The target was a four helix bundle protein from Luteitalea, possibly a single domain of a longer chain. Its site was a mostly helical surface where hydrophobic patches lay among charged side chains. The binder was a nanobody, numbered sequentially rather than by an antibody scheme. All structures and outcomes were computed, not measured in experiments.

Target sequence: MDIKSFRDLDVWRTSMDLARRVYTATSRLPWPHRNEIGAQMRRASVSAPSNLAEGFRQGSLRAYTRHVRIAAGSMAELETQAQLATDLTLWPPEDGAEVKDLAVRTSQMLTALALSLEARSELRRRPR

Starting nanobody: EVQLVESGGGLVQAGGSLRLSCVASGITRRSNLMAWYRQPPGNERDWVATIDGGLTVYADSVKGRFTVSRDNAKNTLYLQMNSLEPEDTATYYCWDFNNLIWGQGTLVTVSS

Folding the sequences together gives this model.
């Protein structure tokens, strides 16, 4: 196949943009939350593109699919953390909504991709 | 505003070939991550192939016979289907993971 770099993958590009947005949003958390739950959110956000790059570089469909699933899990983690920060009123609700919406959309993309790659009866559930 | 329109389906004899097209319109950003699915008569929709930025992956049932590709200048996704078998009879759909939309489908019938 004529693929040259994981940088050409939409899933990688989308997850990198999300990570950048998380760094911006979490910088506005007050101390000590910026260094606690904020650090967790940043870590989860970086994990997604890191896993996509790693899985792609391992060169097998099975490894790539596994890492796509891990990346999707990191987005669920991030979604949970953003919701918690919002519920506890730790940051402006618009920041929380932005991070949560991006994490949900990215998770939906990664989950749909993983299902397609797992080559099962994915059509029975129709990707969303 | 984004629409996907498949074409190229039809009746073909076993062993024959067809090329399907999926044209995207209303796109403000190109989507590199797309897939082909198919729905055999009376059955659920099955995954066929996925492409992202040149990475292609195929269901085992079509590997070696089908090839997915893109023409970015035309915003068109292709599925080249060779060595067609009656089991390939289905309505074929394209899917855009970024915009979360399906095309309307194009029917492929493979006669024995």
């Amino acid at each position: 196949m004529d693929i040259k770099s994981f940088r050409d993958l939409d899933v990688w590009r989308t997850s990198m943009d999300l990570a950048r947005r998380v760094y911006t949003a979490t910088s506005r958390l007050p101390w000590p939350h910026r260094n606690e739950i904020g650090a967790q959110m940043r870590r989860a956000s970086v994990s997604a593109p890191s896993n996509l790059a790693e899985g792609f570089r391992q060169g097998s469909l099975r490894a790539y699919t596994r890492h796509v699933r891990i990346a999707a899990g990191s987005m669920a983690e991030l979604e949970t953390q953003a919701q918690l920060a919002t519920d506890l009123t730790l940051w402006p609700p618009e920041d929380g909504a932005e991070v949560k919406d991006l994490a949900v959309r990215t998770s939906q993309m990664l989950t749909a991709l993983a299902l397609s790659l797992e080559a099962r009866s994915e059509l029975r559930r129709r990707p969303r | 505003e984004v629409q996907l329109v498949e074409s190229g389906g039809g009746l073909v004899q076993a062993g024959g070939s067809l090329r399907l097209s999926c044209v995207a319109s209303g796109i403000t950003r190109r989507s590199n991550l797309m897939a082909w699915y198919r729905q055999p008569p009376g059955n659920e929709r099955d995954w066929v192939a996925t492409i992202d930025g040149g990475l292609t992956v195929y269901a085992d049932s079509v590997k070696g016979r089908f090839t997915v590709s893109r023409d970015n200048a035309k915003n068109t996704l292709y599925l080249q289907m060779n060595s067609l078998e009656p089991e390939d009879t289905a309505t074929y759909y394209c899917w855009d993971f970024n915009n979360l939309i399906w095309g309307q489908g194009t029917l492929v019938t493979v006669s024995s």

Initially, the nanobody's CDR1 loop hydrogen-bonded to target Asp10, CDR2 lay against target Leu61, Tyr64 and Leu117, and CDR3 covered target Ala112 and Leu113. Each step altered the template, meaning the best design so far, and was compared with it. All changes were to the nanobody.

## Step 1: Positions 53 and 97

In p.Gly53Ser/p.Phe97Tyr, the CDR2 glycine had grazed target Ile3 and Asp8, and the CDR3 phenylalanine had rested on target Ala112 and Leu113. The calculation disfavored the pair, and the template stayed. No reliable pose emerged, though a hydroxyl on that nonpolar patch may have been costly.

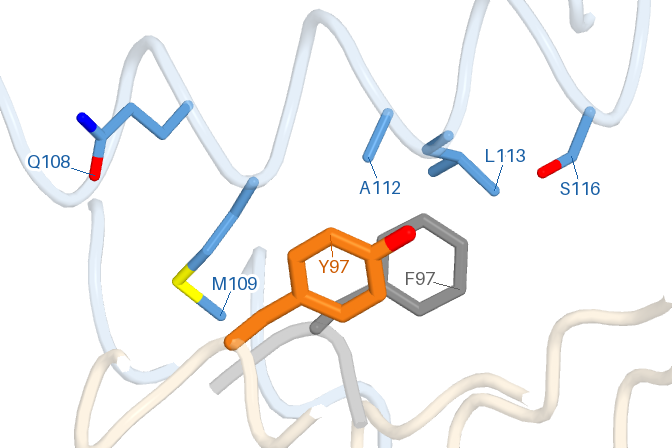
The p.Phe97Tyr change near target Met109, Ala112 and Leu113, with the old side chain gray, the new one orange and target residues blue. In every panel, a dashed line is a polar contact in that particular model; the discussion ignores those that don't recur across predictions.

## Step 2: Positions 57 and 100

Before p.Val57Ser/p.Leu100Asp, the CDR2 valine sat against target Leu61 and Leu117, while the CDR3 leucine brushed target Arg105 and Gln108. The variant was a poorer predicted binder and was dropped. Its placement was uncertain, but serine would plausibly cover two leucines less well than valine.

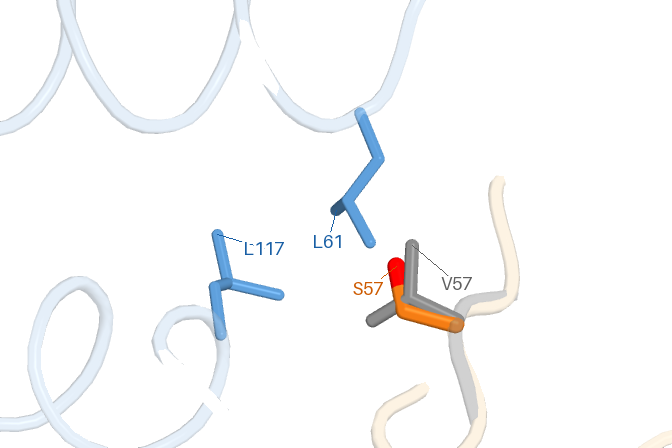
The p.Val57Ser change, overlaid on the template's pose, with target Leu61 and Leu117.

## Step 3: Positions 31 and 56

The changes p.Ser31Asn/p.Thr56Ile replaced a CDR1 serine that just reached target Asp10 and a CDR2 threonine with no lasting contact. This design was favored by the calculation and became the template.

Asn31 hydrogen-bonded through its backbone to target Asp10, while Ile56 stayed out of contact. Nanobody Leu33 and Asp52 gained contacts with target Val11, although Asn32 and Leu33 each lost a hydrogen bond to target Asp10. The loops may have settled more snugly, but neither change could be credited alone.

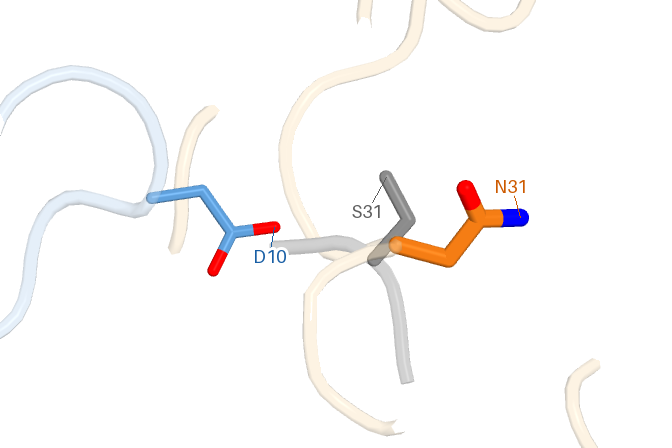
The p.Ser31Asn change beside target Asp10.

## Step 4: Positions 30, 53, 55 and 97

Next came p.Arg30Lys/p.Gly53Arg/p.Leu55Arg/p.Phe97Gly. Arg30 had formed a salt bridge with target Asp17, Gly53 had no steady partner, Leu55 touched target Leu9, and Phe97 covered target Ala112 and Leu113. Expected to be a much weaker binder, the variant was discarded. It could not be placed reliably, perhaps because two hydrophobic contacts were surrendered at once.

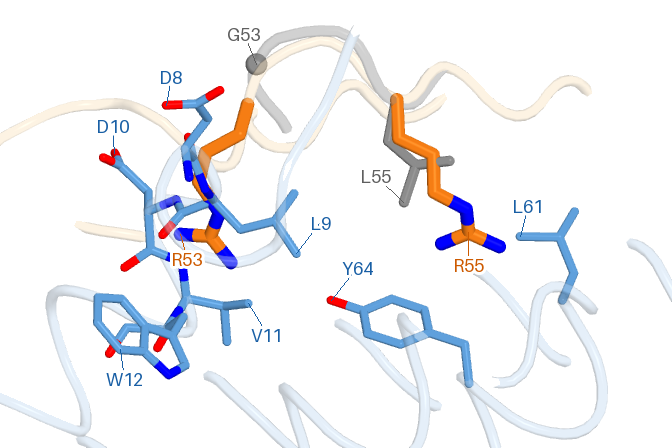
The p.Leu55Arg/p.Gly53Arg changes, overlaid on the template's pose, near target Asp8, Leu9, Leu61 and Tyr64.

## Step 5: Positions 30 and 52

With p.Arg30Glu/p.Asp52Pro, the arginine paired with target Asp17 was replaced, as was a CDR2 aspartate that lay against target Leu9 and Asp10 and hydrogen-bonded to the target backbone at Asp10 and Val11. The calculation strongly disfavored this, leaving the template unchanged. No dependable pose was found. Glutamate could have repelled target Asp17, and proline's side chain cannot form hydrogen bonds.

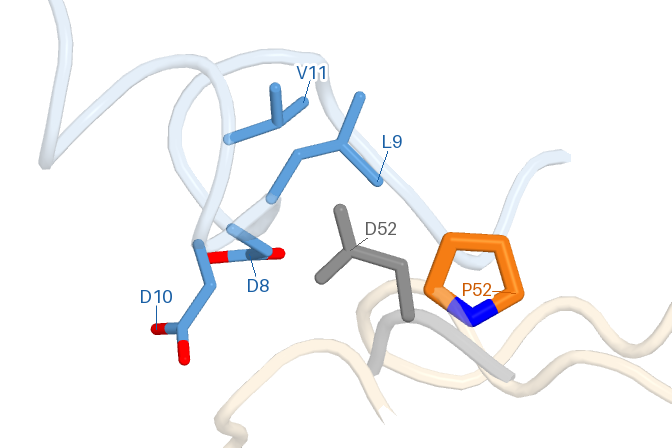
The p.Asp52Pro change, overlaid on the template's pose, beside target Asp8 through Val11.

## Step 6: Positions 29, 30, 55 and 58

In p.Arg29Lys/p.Arg30Leu/p.Leu55Met/p.Tyr58Asn, Arg29 had lacked a steady contact, Arg30 bridged to target Asp17, Leu55 met target Leu9, and Tyr58 skimmed target Arg120. The result, a poorer predicted binder, was not kept.

Met55 reached target Tyr64, and both the Asn58 backbone and nanobody Asp60 engaged target Arg120. Nanobody Leu33 traded its contact with target Val11 for a hydrogen bond to target Asp10. However, Leu30 lost the salt bridge and Lys29 approached the likewise positive target Arg13, which may have outweighed the gains.

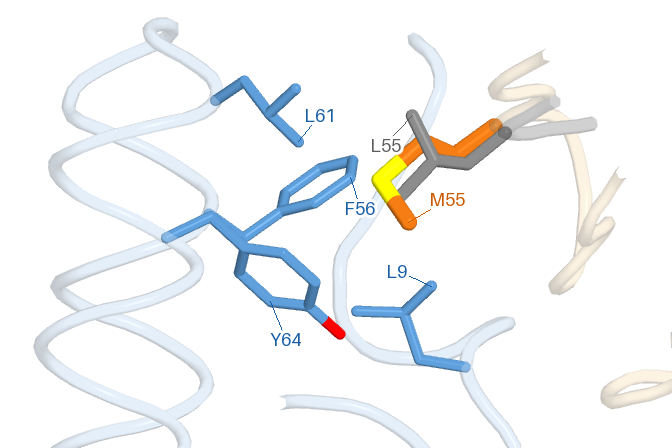
The p.Leu55Met change among target Leu9, Phe56, Leu61 and Tyr64.

## Step 7: Positions 52 and 58

The pair p.Asp52Ser/p.Tyr58Glu replaced the aspartate bonded to the target backbone and the tyrosine lightly touching target Arg120. Predicted binding was far poorer, so the template stood. The pose was unresolved; serine may have been too short to preserve the aspartate's hydrogen bonds.

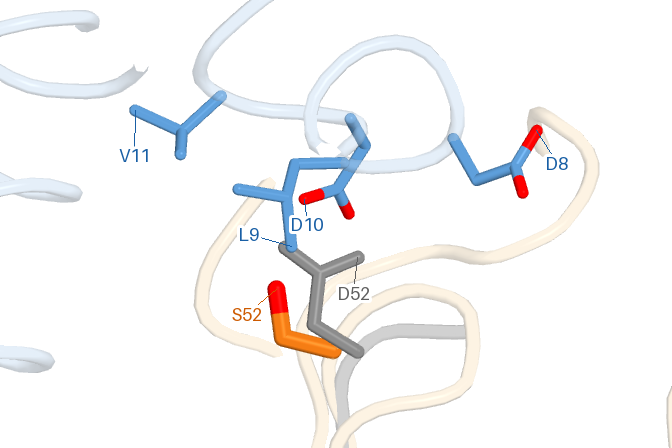
The p.Asp52Ser change beside target Leu9, Asp10 and Val11.

## Step 8: Positions 29 and 53

Neither residue altered by p.Arg29Lys/p.Gly53Leu had held a steady target contact. The calculation disfavored the variant heavily, and it was set aside without a trustworthy pose. Lost contacts did not explain this, although position 53 might have needed glycine's small size or flexibility.

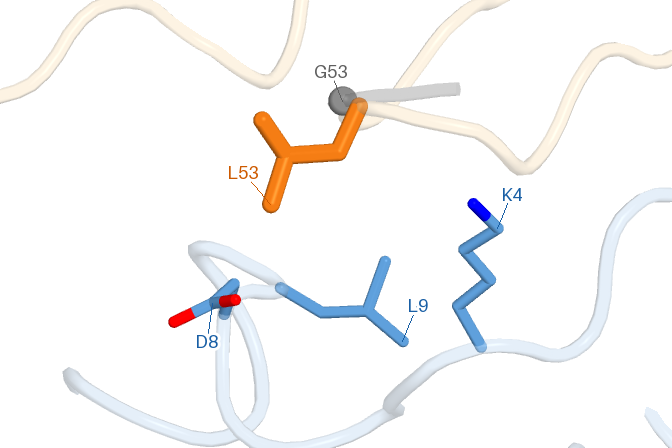
The p.Gly53Leu change near target Lys4, Asp8 and Leu9.

## Step 9: Positions 55 and 100

Before p.Leu55Gln/p.Leu100Ile, the two leucines leaned on target Leu9 and Gln108, respectively. A much weaker binder was expected, and the changes were dropped. The model offered no firm placement, but polar glutamine may have suited the hydrophobic surroundings of position 55 poorly.

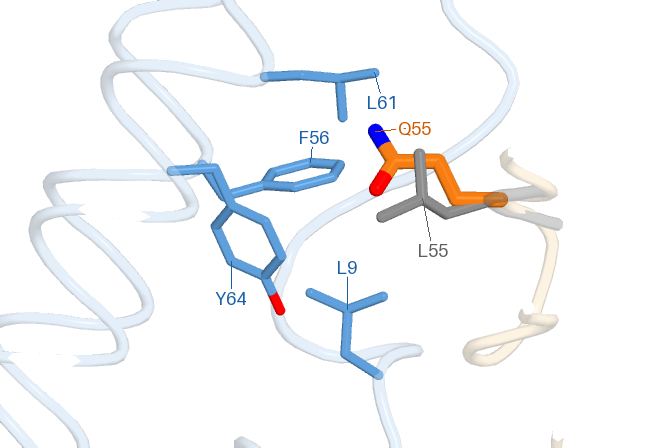
The p.Leu55Gln change, overlaid on the template's pose, among target Leu9, Phe56, Leu61 and Tyr64.

## Step 10: Positions 52 and 57

The changes p.Asp52Phe/p.Val57Thr removed the backbone-binding aspartate and a valine resting on target Leu61, Leu117 and Arg120. This was a far poorer predicted binder, and the template was retained. Its pose remained doubtful. Phenylalanine presumably forfeited the hydrogen bonds, while threonine brought a hydroxyl toward the target's leucines.

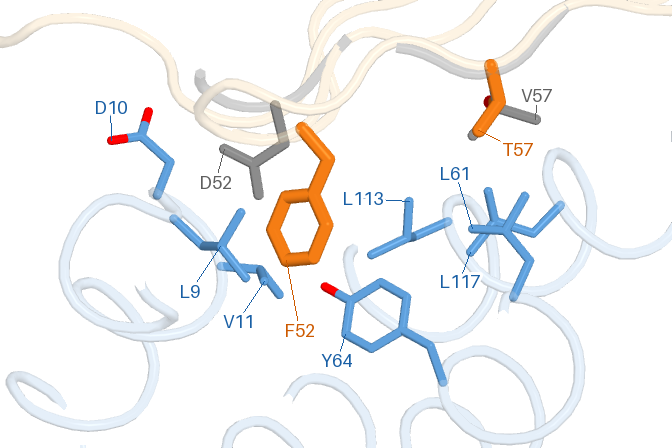
The p.Asp52Phe/p.Val57Thr changes, overlaid on the template's pose, with target Asp10, Val11, Leu61 and Leu117.

## Step 11: Positions 30, 33, 53 and 57

In p.Arg30Tyr/p.Leu33Ile/p.Gly53Ile/p.Val57Ala, Arg30 had paired with target Asp17 and Leu33 had touched target Val11 and Met109. Gly53 had no steady partner, and Val57 met target Leu61, Leu117 and Arg120. Strongly disfavored by the calculation, the set went no further. With no credible pose, the lost charge, possible crowding at 53 and reduced bulk at 57 all remained candidate causes.

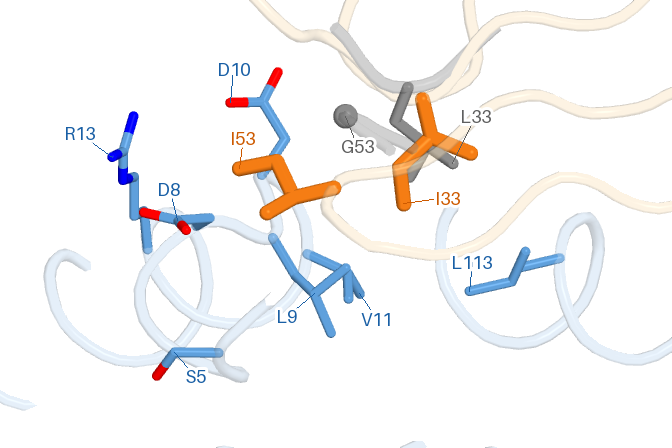
The p.Leu33Ile/p.Gly53Ile changes, overlaid on the template's pose, near target Asp8, Asp10, Val11 and Leu113.

## Step 12: Positions 33, 55, 57 and 97

The set p.Leu33Met/p.Leu55Phe/p.Val57Ile/p.Phe97Val exchanged hydrophobic residues across all three loops. Leu33 had contacted target Val11 and Met109; Leu55, target Leu9; Val57, target Leu61, Leu117 and Arg120; and Phe97, target Ala112 and Leu113. The design was expected to be a much stronger binder and became the template.

The pose shifted. Phe55 nestled among target Phe56, Leu61, Tyr64 and Leu117, while Met33 additionally reached target Leu113 and made a backbone hydrogen bond to target Asp10. Ile57 lay on target Ser116 and Leu117, and Val97 on target Met109. Nanobody Asn32 released target Asp10, and Arg29 formed a salt bridge with it despite nearing target Arg13. A better overall hydrophobic fit probably underlay the shared gain.

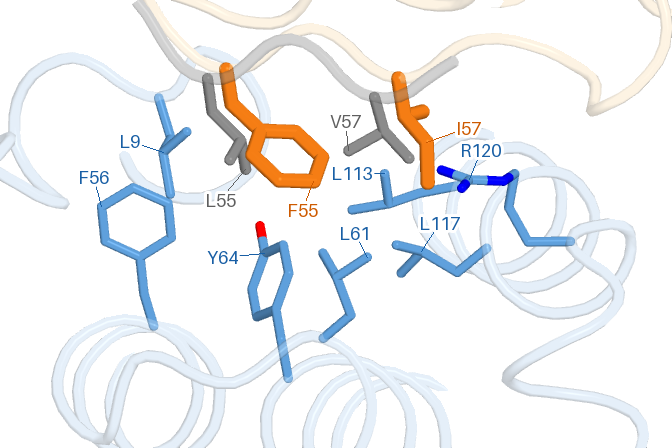
The p.Leu55Phe/p.Val57Ile changes with target Phe56, Leu61, Tyr64 and Leu117.

## Step 13: Positions 98 and 100

Before p.Asn98Arg/p.Leu100Asn in CDR3, Asn98 hydrogen-bonded to target Thr14 and touched target Met109, while Leu100 met target Gln108. The calculation favored the pair, which was carried forward.

Arg98 stretched across target Thr14, Arg105 and Met109, its backbone hydrogen-bonding to that arginine. Asn100 kept the contact with target Gln108. Broader packing may have offset the repulsion between the arginines, though the changes were not tested separately.

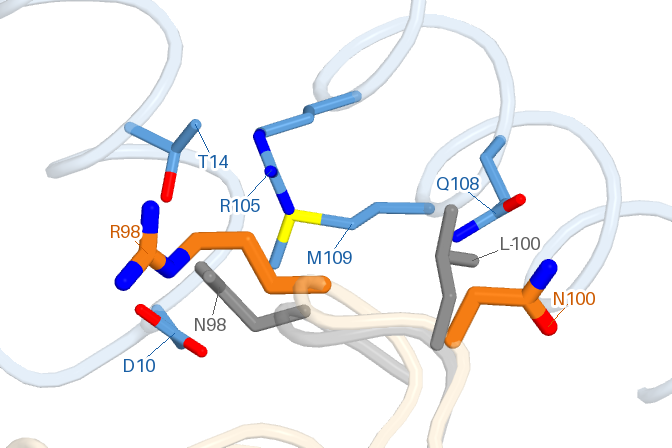
The p.Asn98Arg/p.Leu100Asn changes near target Thr14, Arg105, Gln108 and Met109.

## Step 14: Positions 97 and 98

In p.Val97Thr/p.Arg98Glu, the valine had lain on target Gln108 and Met109, with a backbone hydrogen bond to the former, and the arginine had spanned target Thr14, Arg105 and Met109. A far poorer predicted binder resulted, and the template held. No convincing pose appeared. Glutamate might have complemented target Arg105, but repulsion from target Asp10 or added polarity at 97 could have mattered more.

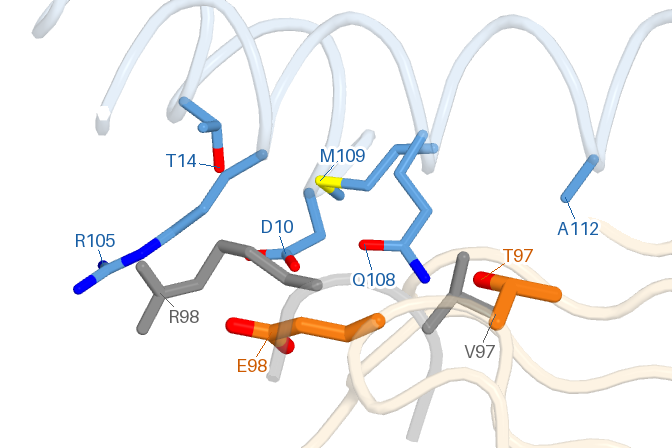
The p.Arg98Glu/p.Val97Thr changes near target Asp10, Arg105, Gln108 and Met109.

## Step 15: Positions 57 and 97

The reversions p.Ile57Val/p.Val97Phe replaced an isoleucine touching target Leu61, Leu117 and Arg120 and a valine on target Gln108 and Met109. They were strongly disfavored by the calculation and not adopted.

Val57 no longer reached target Leu61, and Phe97 met target Met109 and Ala112 but lost Gln108. Nanobody Arg98 gained a salt bridge to target Asp10, yet CDR1 lost contacts with target Val11, Arg13 and Thr14. The shifted pose apparently depended on at least one of the replaced side chains.

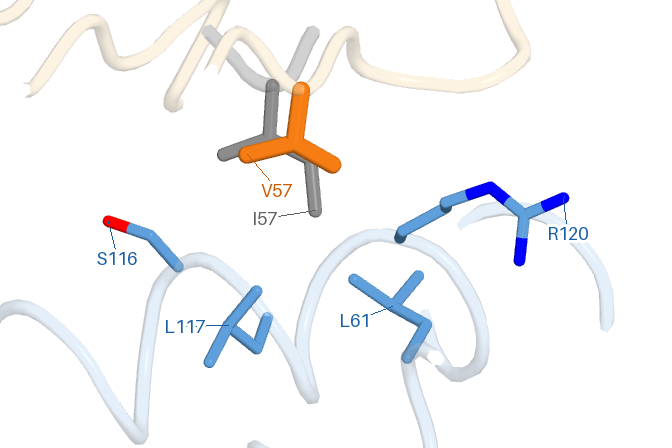
The p.Ile57Val change beside target Leu61, Ser116, Leu117 and Arg120.

## Step 16: Positions 29 and 55

Before p.Arg29Phe/p.Phe55Leu, Arg29 formed salt bridges with target Asp10 and Asp17 and a hydrogen bond to target Thr14, close to target Arg13. Phe55 sat among target Phe56, Leu61, Tyr64 and Leu117. The variant was expected to be a weaker binder and was not retained.

Phe29 found no steady partner, Leu55 kept only target Tyr64, and CDR1 lost its backbone bonds to target Arg13. A salt bridge gained between nanobody Arg98 and target Asp10 seemingly could not compensate.

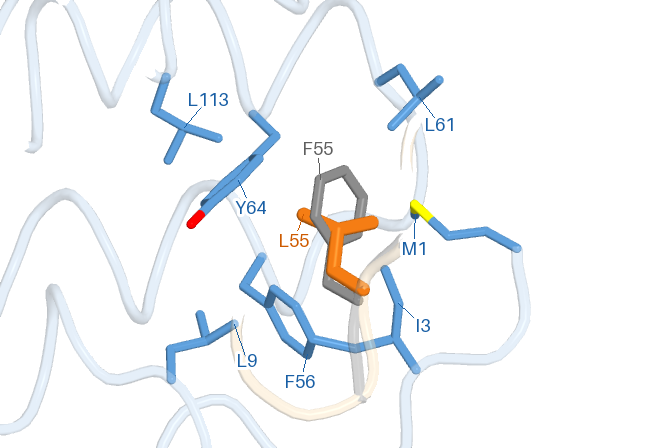
The p.Phe55Leu change among target Leu9, Phe56, Leu61 and Tyr64.

## The resulting design and its interface

The best design came from step 13 and combined the changes of steps 3, 12 and 13. It was a far better predicted binder than the start, with a confidently modelled interface.

Final nanobody: EVQLVESGGGLVQAGGSLRLSCVASGITRRNNMMAWYRQPPGNERDWVATIDGGFIIYADSVKGRFTVSRDNAKNTLYLQMNSLEPEDTATYYCWDVRNNIWGQGTLVTVSS

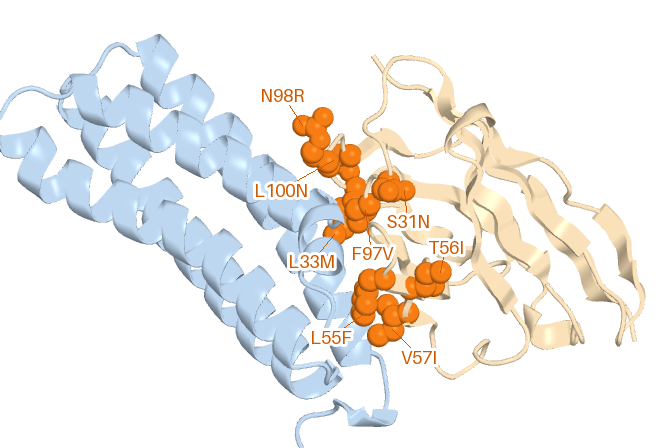
The whole final complex, with the target pale blue, the nanobody pale orange and side chains differing from the start shown as orange spheres.

Because changes always came in groups, preferences at single positions remained inferences. The predictions favored hydrophobic side chains sized to their patches: aromatic Phe55 against target Phe56, Leu61, Tyr64 and Leu117, Ile57 beside it, flexible Met33 over target Val11, Met109 and Leu113, and compact Val97 on target Gln108 and Met109.

Around these, they favored Asp52 bonding to the target backbone, Arg29 pairing with target Asp10 and Asp17, and long Arg98 lying along target Thr14, Arg105 and Met109. Unchanged nanobody Trp47 and Thr50 hydrogen-bonded to target Ser116, and Asp60 paired with target Arg120.

The calculations disfavored every variant that replaced nanobody Arg29, Arg30, Asp52 or Gly53, or put a polar side chain at 55, 57 or 97, making those the changes to avoid.